User: The site on this bacterial SRPBCC family protein is largely greasy: leucines, prolines and aromatic rings, alongside arginines and a glycine-rich loop. How should a nanobody cover such a surface while satisfying its polar groups?

Target: MRRYIHETVVSTPPESLFRAITELTHWPRWDPELESIEHDGALAPGTRFFLTPRGGPRVRMSIEKAEAPSCFSDLSHLPLATLRTVHEFHPVPGGGTRVRLTLEVFGPLGFLWDRLLVRKQAAGAEAQTRAFVRHVEQRS

Starting nanobody: EVQLVESGGGQVETGGSLRLSCQASGSLSSFAAMAWFRQRPGKEREFVATIMISDGDTTYGSSVKGRFTISRDNAKSTVYLQMNSLKPEDTAVYYCYALRGLRGSWGQGTQVTVSS

The two are predicted to dock like this:
């Protein structure tokens, strides 16, 4: 298992961040690596959806956890591997929200997908988080 | 569609050696990785070894490291598994696996039986 963690503190409330992260079909609006999401709106654990990265084939996804306003977790179902992506939003003393992104890859070919995909995603976590937060703030 | 043809299975005594082959349709350069898996009697399919095609980097399951070697011959579009110091617990159906993008393909498997 390989795990990557990125944290930053932003002024946006956890409720606004959670609402935005759970609007799955809007992800391509702030993530330039994504072409589209096919999702029916349900957020129950086990809900399936599809993610199409730019230039790549469609990926089967499922929701692992959606606990408003603090946590959204999804699973990417890759050949012989799973990538867990966890967004957490926790208030900090003095105002603001700690945004935590956790990427975990596991399974028989987890090391392969780490090299092919997940290391690059983790290296871009700061830029992705800034784009996400900007998207949320522009909605208001 | 990728076709994978395994060969080289058979019976061997404990301590013996076998070499498995997996010939792929088309060039190996089209794959991200090729791998061997096995299914022991009463067990789920488990990872044995993999080779990344771009740089030849290899990874092994803990139970076979030091005894098994994965290799390739690009000209023949073939991946090999050299199995040395075989043990009865290595008895399994061995499967070749090839990964291209997000598409994985399996071979039909070849039986390896290690007698005590």
């Amino acid at each position: 298992m390989r795990r990557y963690i990125h944290e930053t503190v932003v002024s946006t409330p956890p409720e606004s961040l959670f609402r935005a992260i759970t609007e799955l079909t809007h992800w391509p609006r702030w993530d330039p690596e994504l072409e589209s999401i096919e999702h029916d709106g349900a957020l129950a654990p086990g809900t399936r959806f599809f993610l199409t990265p730019r230039g790549g084939p469609r990926v089967r996804m499922s929701i692992e956890k959606a606990e408003a306003p603090s946590c959204f977790s999804d699973l990417s179902h890759l050949p012989l591997a799973t990538l867990r992506t966890v967004h957490e939003f926790h208030p900090v003393p003095g105002g603001g929200t700690r945004v935590r992104l956790t990427l975990e890859v596991f399974g028989p070919l987890g090391f392969l997908w780490d090299r092919l995909l997940v290391r690059k995603q983790a290296a871009g976590a700061e830029a992705q988080t800034r784009a996400f937060v900007r998207h949320v703030e522009q909605r208001s | 569609e990728v076709q994978l043809v395994e060969s080289g299975g058979g019976q061997v005594e404990t301590g013996g050696s076998l070499r498995l082959s997996c010939q792929a349709s088309g060039s190996l350069s089209s794959f991200a990785a090729m791998a061997w898996f096995r299914q022991r009697p009463g067990k789920e399919r488990e990872f044995v070894a993999t080779i990344m095609i771009s740089d030849g980097d290899t990874t092994y399951g803990s139970s076979v490291k030091g005894r098994f070697t994965i290799s390739r011959d690009n000209a023949k579009s073939t991946v090999y598994l050299q199995m040395n110091s075989l043990k009865p617990e290595d008895t399994a159906v061995y499967y070749c696996y090839a990964l291209r993008g997000l598409r994985g393909s399996w071979g039909q498997g070849t039986q390896v039986t290690v007698s005590s």

Expert: The starting binder lays framework and CDR3 side chains against the target's Pro79, Leu80 and Leu109, while CDR2 meets the helix bearing Phe111, Leu112 and Arg115. Numbering runs sequentially along each chain, without an antibody scheme. All structures and effects here are computed predictions, untested by experiment.

User: What does G101V do in CDR3?

Expert: It is predicted to impair binding. The binder's Gly101 only grazes target Trp113, and with valine the complex cannot be placed reliably, so the contacts offer no explanation. The starting design remains the current lead.

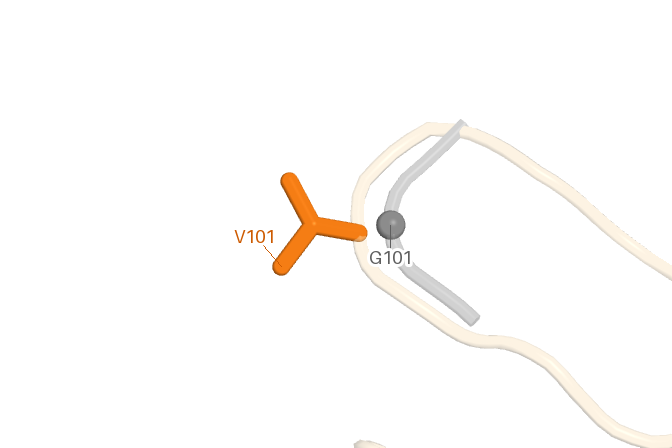
G101V, with the old residue gray and the new orange; target residues, blue in close-ups, are too distant to appear here. The close-ups each come from a single predicted structure, whose polar contacts are dashed; the text follows the consensus of the predictions, so the two can differ.

User: And Y97V, in the same loop?

Expert: This is a predicted loss. The binder's Tyr97 rests against target Leu80 and Leu109, whereas valine makes no lasting contact, and binder Leu99 also loses target Pro79. Valine is probably too short to reach the leucines.

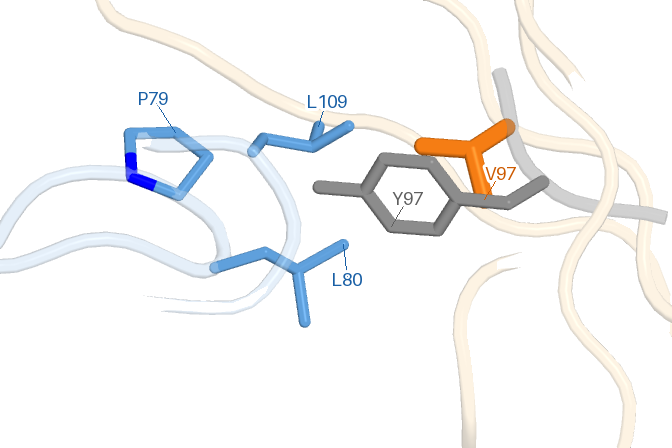
Y97V with target Pro79, Leu80 and Leu109.

User: How about Y97M?

Expert: Methionine is predicted to be harmful too, and gives no dependable pose. It is longer than valine and still hydrophobic, which suggests that target Leu80 and Leu109 prefer a broad, rigid ring.

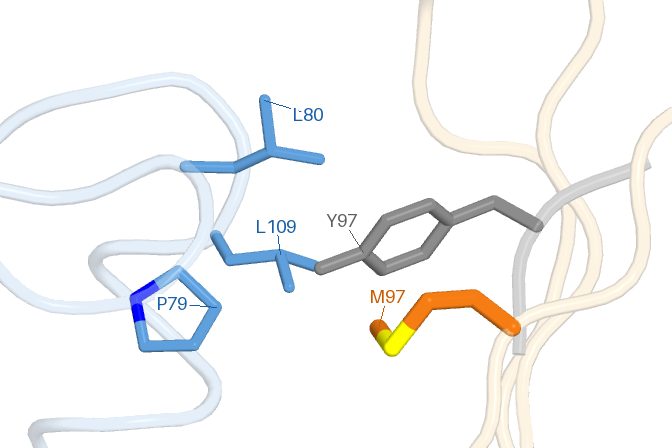
Y97M with target Pro79, Leu80 and Leu109.

User: What if T59S, Y97K and L102Y come together?

Expert: That design is predicted to be severely damaging. In the current lead, binder Thr59 touches target Phe111, Tyr97 covers the two leucines, and Leu102 meets target Pro57, Pro79 and Trp113. The variant's placement is uncertain. A charged lysine among leucines is a plausible cause, but the three substitutions cannot be separated.

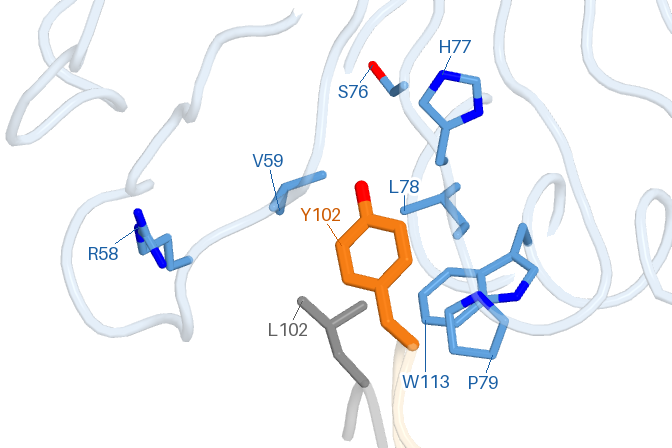
L102Y, laid onto the earlier design's pose, with target residues including Val59, Leu78, Pro79 and Trp113.

User: What happens with G104D in CDR3?

Expert: It is predicted to be advantageous, and this design becomes the current lead. The binder's Gly104 has no stable partner, while aspartate leans on target Pro79. Elsewhere, binder Leu102 gains target Val59, and binder Phe37 loses target Pro108. Proline has no charge to pair with, so the benefit may come from packing or a shift in the loop.

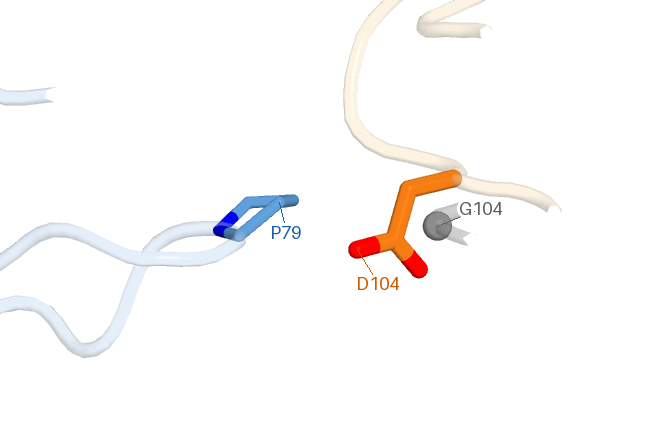
G104D beside target Pro79.

User: And L102F on that background?

Expert: It is predicted to be tolerated, with essentially no change. The binder's Leu102 now sits among target Pro53, Pro57, Val59 and Trp113. Phenylalanine keeps these and adds Leu78, so the patch seems to accept either hydrophobic side chain. The current lead keeps leucine.

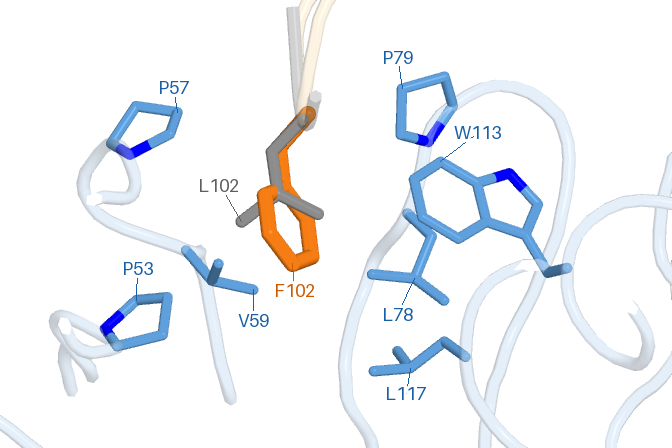
L102F among target Pro53, Pro57, Val59, Leu78 and Trp113.

User: What about Y97W, L102F and R103K together?

Expert: The combination is predicted to improve binding, and all three pass into the current lead. The binder's Trp97 retains target Leu80 and Leu109 and also reaches Leu112. Its Phe102 adds target Leu78 and Leu117, while Lys103 only brushes the target's Pro57, which arginine lies against. Larger rings plausibly cover more greasy surface, though this design alone cannot assign the credit.

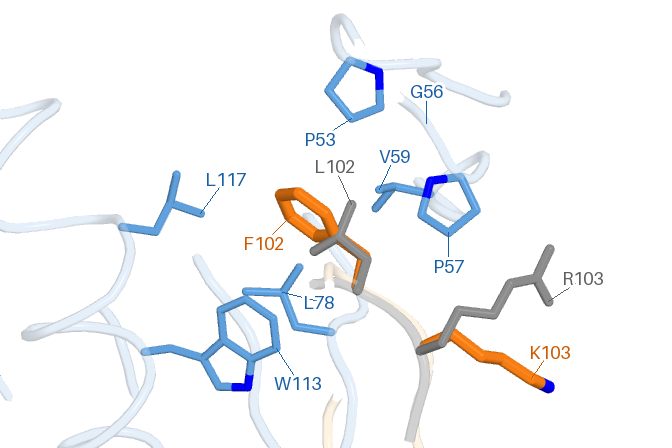
L102F and R103K with target Pro57, Val59, Leu78, Trp113 and Leu117.

User: How does L99K fare?

Expert: It brings a large predicted loss. The binder's Leu99, in CDR3, nestles against target Pro79 and Trp113, and no reliable pose emerges with lysine. Burying a charge between those rings probably costs too much, since neither replaces the water it must shed.

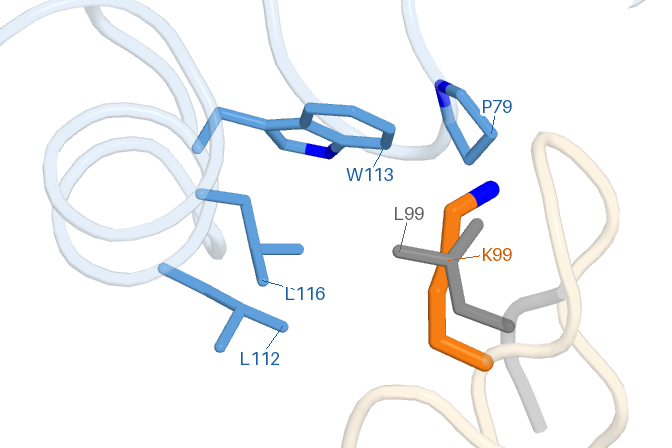
L99K with target Pro79, Leu112, Trp113 and Leu116.

User: What does the reversal W97Y do?

Expert: It is predicted to be harmful, so tryptophan stays. Tyrosine holds target Leu80 and Leu109 but gives up Leu112. This isolates binder position 97: the larger ring helps in this background, probably by spanning all three leucines.

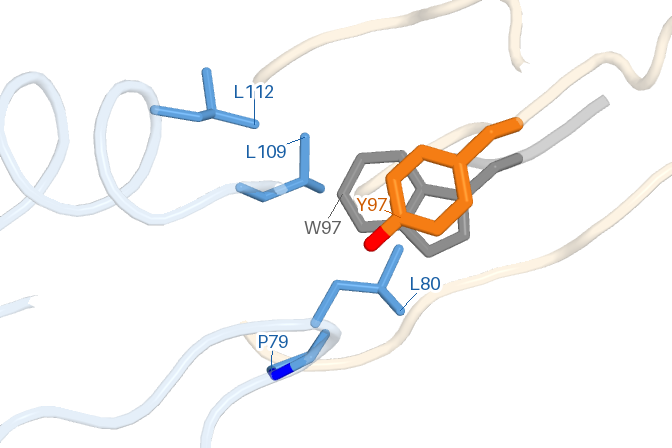
W97Y with target Pro79, Leu80, Leu109 and Leu112.

User: And G101R?

Expert: This substitution is predicted to be helpful and joins the current lead. Where glycine merely skims target Trp113, the binder's Arg101 hydrogen-bonds to the backbone of target Arg54 and Gly56, although binder Phe102 loses target Leu117. Arginine's long arm ends in hydrogen-bond donors suited to backbone carbonyls. Valine has neither the reach nor the donors, which may explain their different outcomes.

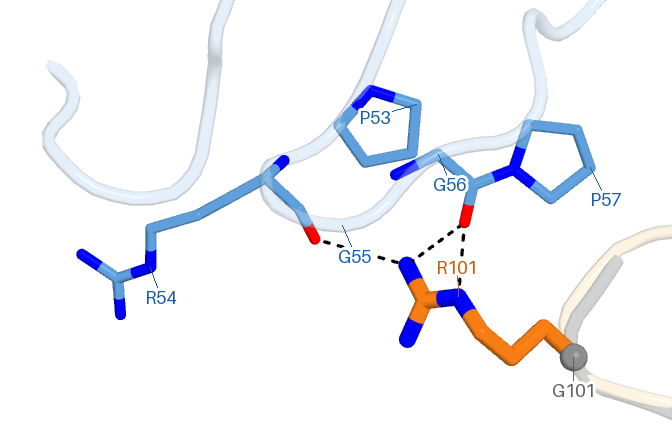
G101R beside the target stretch from Pro53 to Pro57.

User: What comes of D55G, L99E and R101Q?

Expert: Together they are predicted to impair binding greatly, and the pose becomes uncertain. They replace three binder residues with distinct jobs: Asp55 forms a salt bridge with target Arg115, Leu99 contacts target Pro79 and Trp113, and Arg101 bonds to the target backbone. A charge at position 99 recalls L99K, but any of the three could contribute.

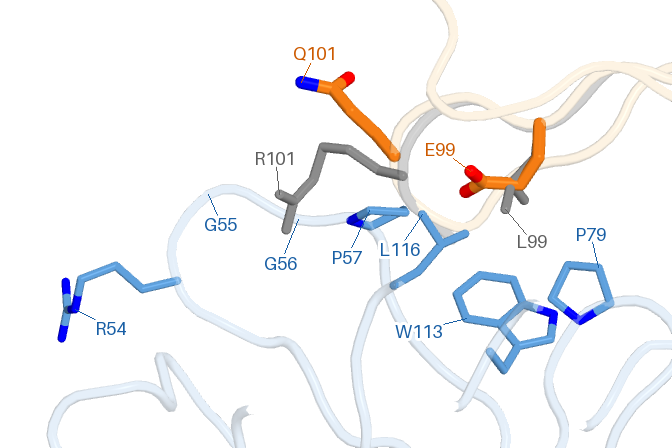
R101Q and L99E with target Arg54, Gly56, Pro79 and Trp113.

User: And L99Q, F102V and D104I?

Expert: A heavy loss is predicted, again without a trustworthy pose. In the current lead, binder Leu99 and Asp104 both touch target Pro79, and Phe102 fills the patch around target Val59. A polar residue at 99 and a smaller one at 102 may weaken the hydrophobic packing, though no substitution is isolated.

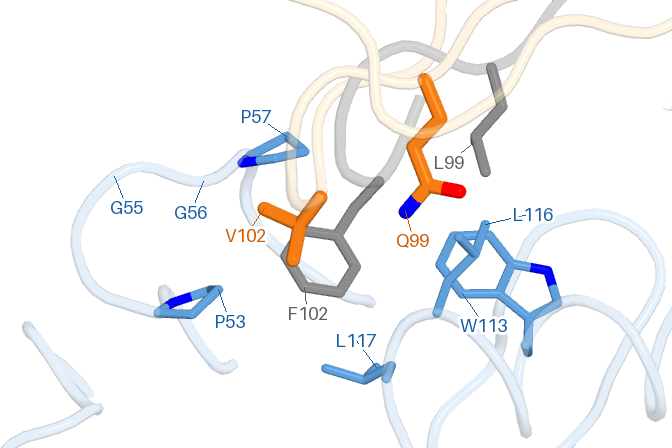
F102V and L99Q with target Pro53, Pro57, Trp113 and Leu116.

User: What about D104E?

Expert: It is predicted to be damaging. Glutamate touches target Pro79 just as aspartate does, while over in CDR2, binder Asp57 loses its packing against target Arg115. The local contacts do not explain why one extra methylene matters.

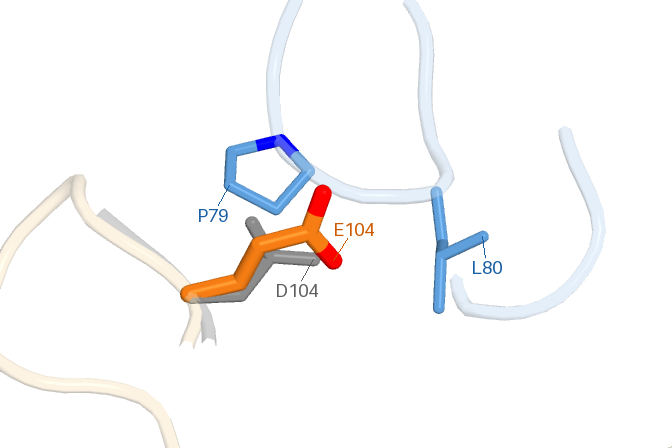
D104E with target Pro79 and Leu80.

User: What does A33P do in CDR1?

Expert: Proline is predicted to be very harmful. It keeps alanine's contact with target Leu112 and adds Leu116, but binder Arg101 loses its hydrogen bonds to target Arg54 and Gly56. Proline restricts the backbone and lacks an amide hydrogen, so it may alter how the nanobody sits, at a cost that outweighs the added contact.

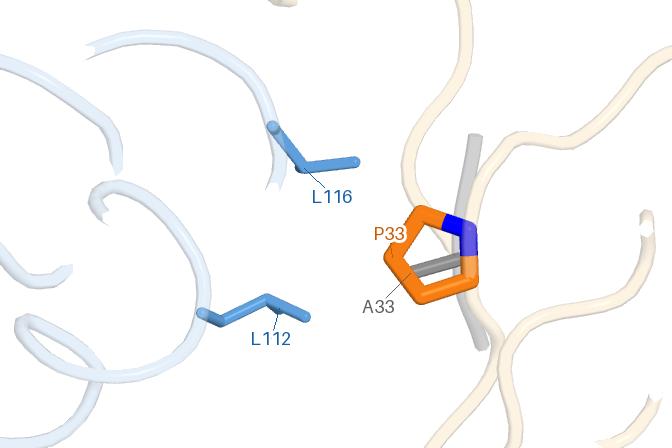
A33P with target Leu112 and Leu116.

User: How do W97Y, F102G and K103R fare together?

Expert: They give a large predicted loss. The binder's Tyr97 misses target Leu112, and Gly102 only skims target Pro57, Pro79 and Trp113, vacating the patch that phenylalanine fills. Binder Arg103 settles against target Pro57, but Arg101 loses its backbone bonds. W97Y is already unfavorable alone, and removing the ring at 102 probably adds to the damage.

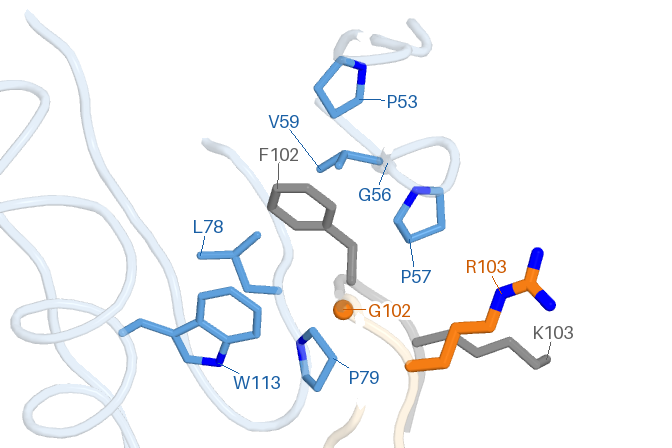
F102G and K103R with target Pro53, Pro57, Val59, Leu78 and Trp113.

User: And T50W in CDR2?

Expert: It is predicted to impair binding, so the current lead stands. The binder's Thr50 lies against target Phe111, whereas tryptophan contacts Leu112 instead. The bulky ring may not fit where threonine does.

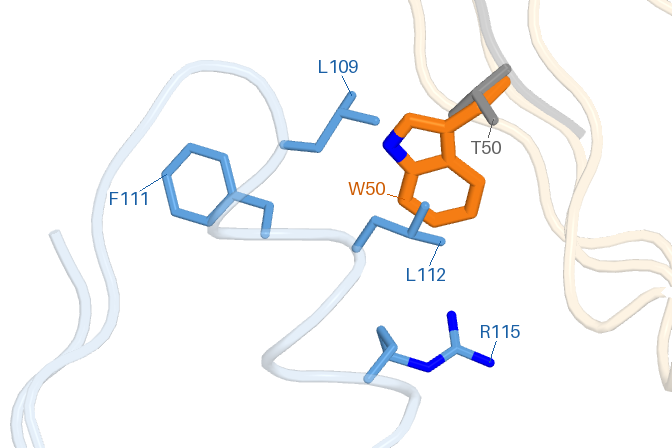
T50W with target Leu109, Phe111, Leu112 and Arg115.

User: Which design comes out best overall?

Expert: The one carrying Y97W, G101R, L102F, R103K and G104D. It shows a large predicted gain over the start, and its interface is modelled with confidence.

Final nanobody: EVQLVESGGGQVETGGSLRLSCQASGSLSSFAAMAWFRQRPGKEREFVATIMISDGDTTYGSSVKGRFTISRDNAKSTVYLQMNSLKPEDTAVYYCWALRRFKDSWGQGTQVTVSS

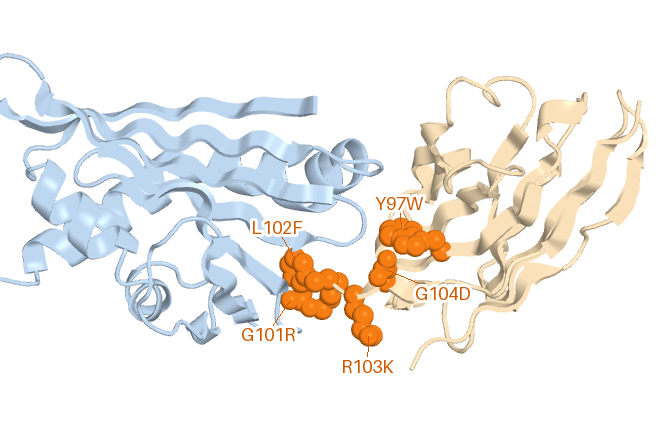
The whole final complex, with the target pale blue, the binder pale orange and the side chains that differ from the start as orange spheres.

User: So what does this target want from a binder?

Expert: The predictions favor a hydrophobic CDR3 core with polar groups beside it. Position 97 does best with tryptophan, spanning target Leu80, Leu109 and Leu112. Position 99 suits leucine against target Pro79 and Trp113, and 102 suits a sizeable hydrophobic residue, phenylalanine or leucine. Arginine at 101 reaches the backbone of the target's glycine-rich loop, and aspartate is preferred to glycine or glutamate at 104.

Around that core, binder Phe37, Phe47, Met52 and Trp106 cover more greasy surface, while Asp55 and Asp57 pair with target Arg115, although none of these is varied alone. The predictions argue against a charge at 99, smaller side chains at 97, valine at 101, proline at 33 and tryptophan at 50. Shrinking 102 to valine or glycine also looks unfavorable, though that evidence comes only from combined substitutions.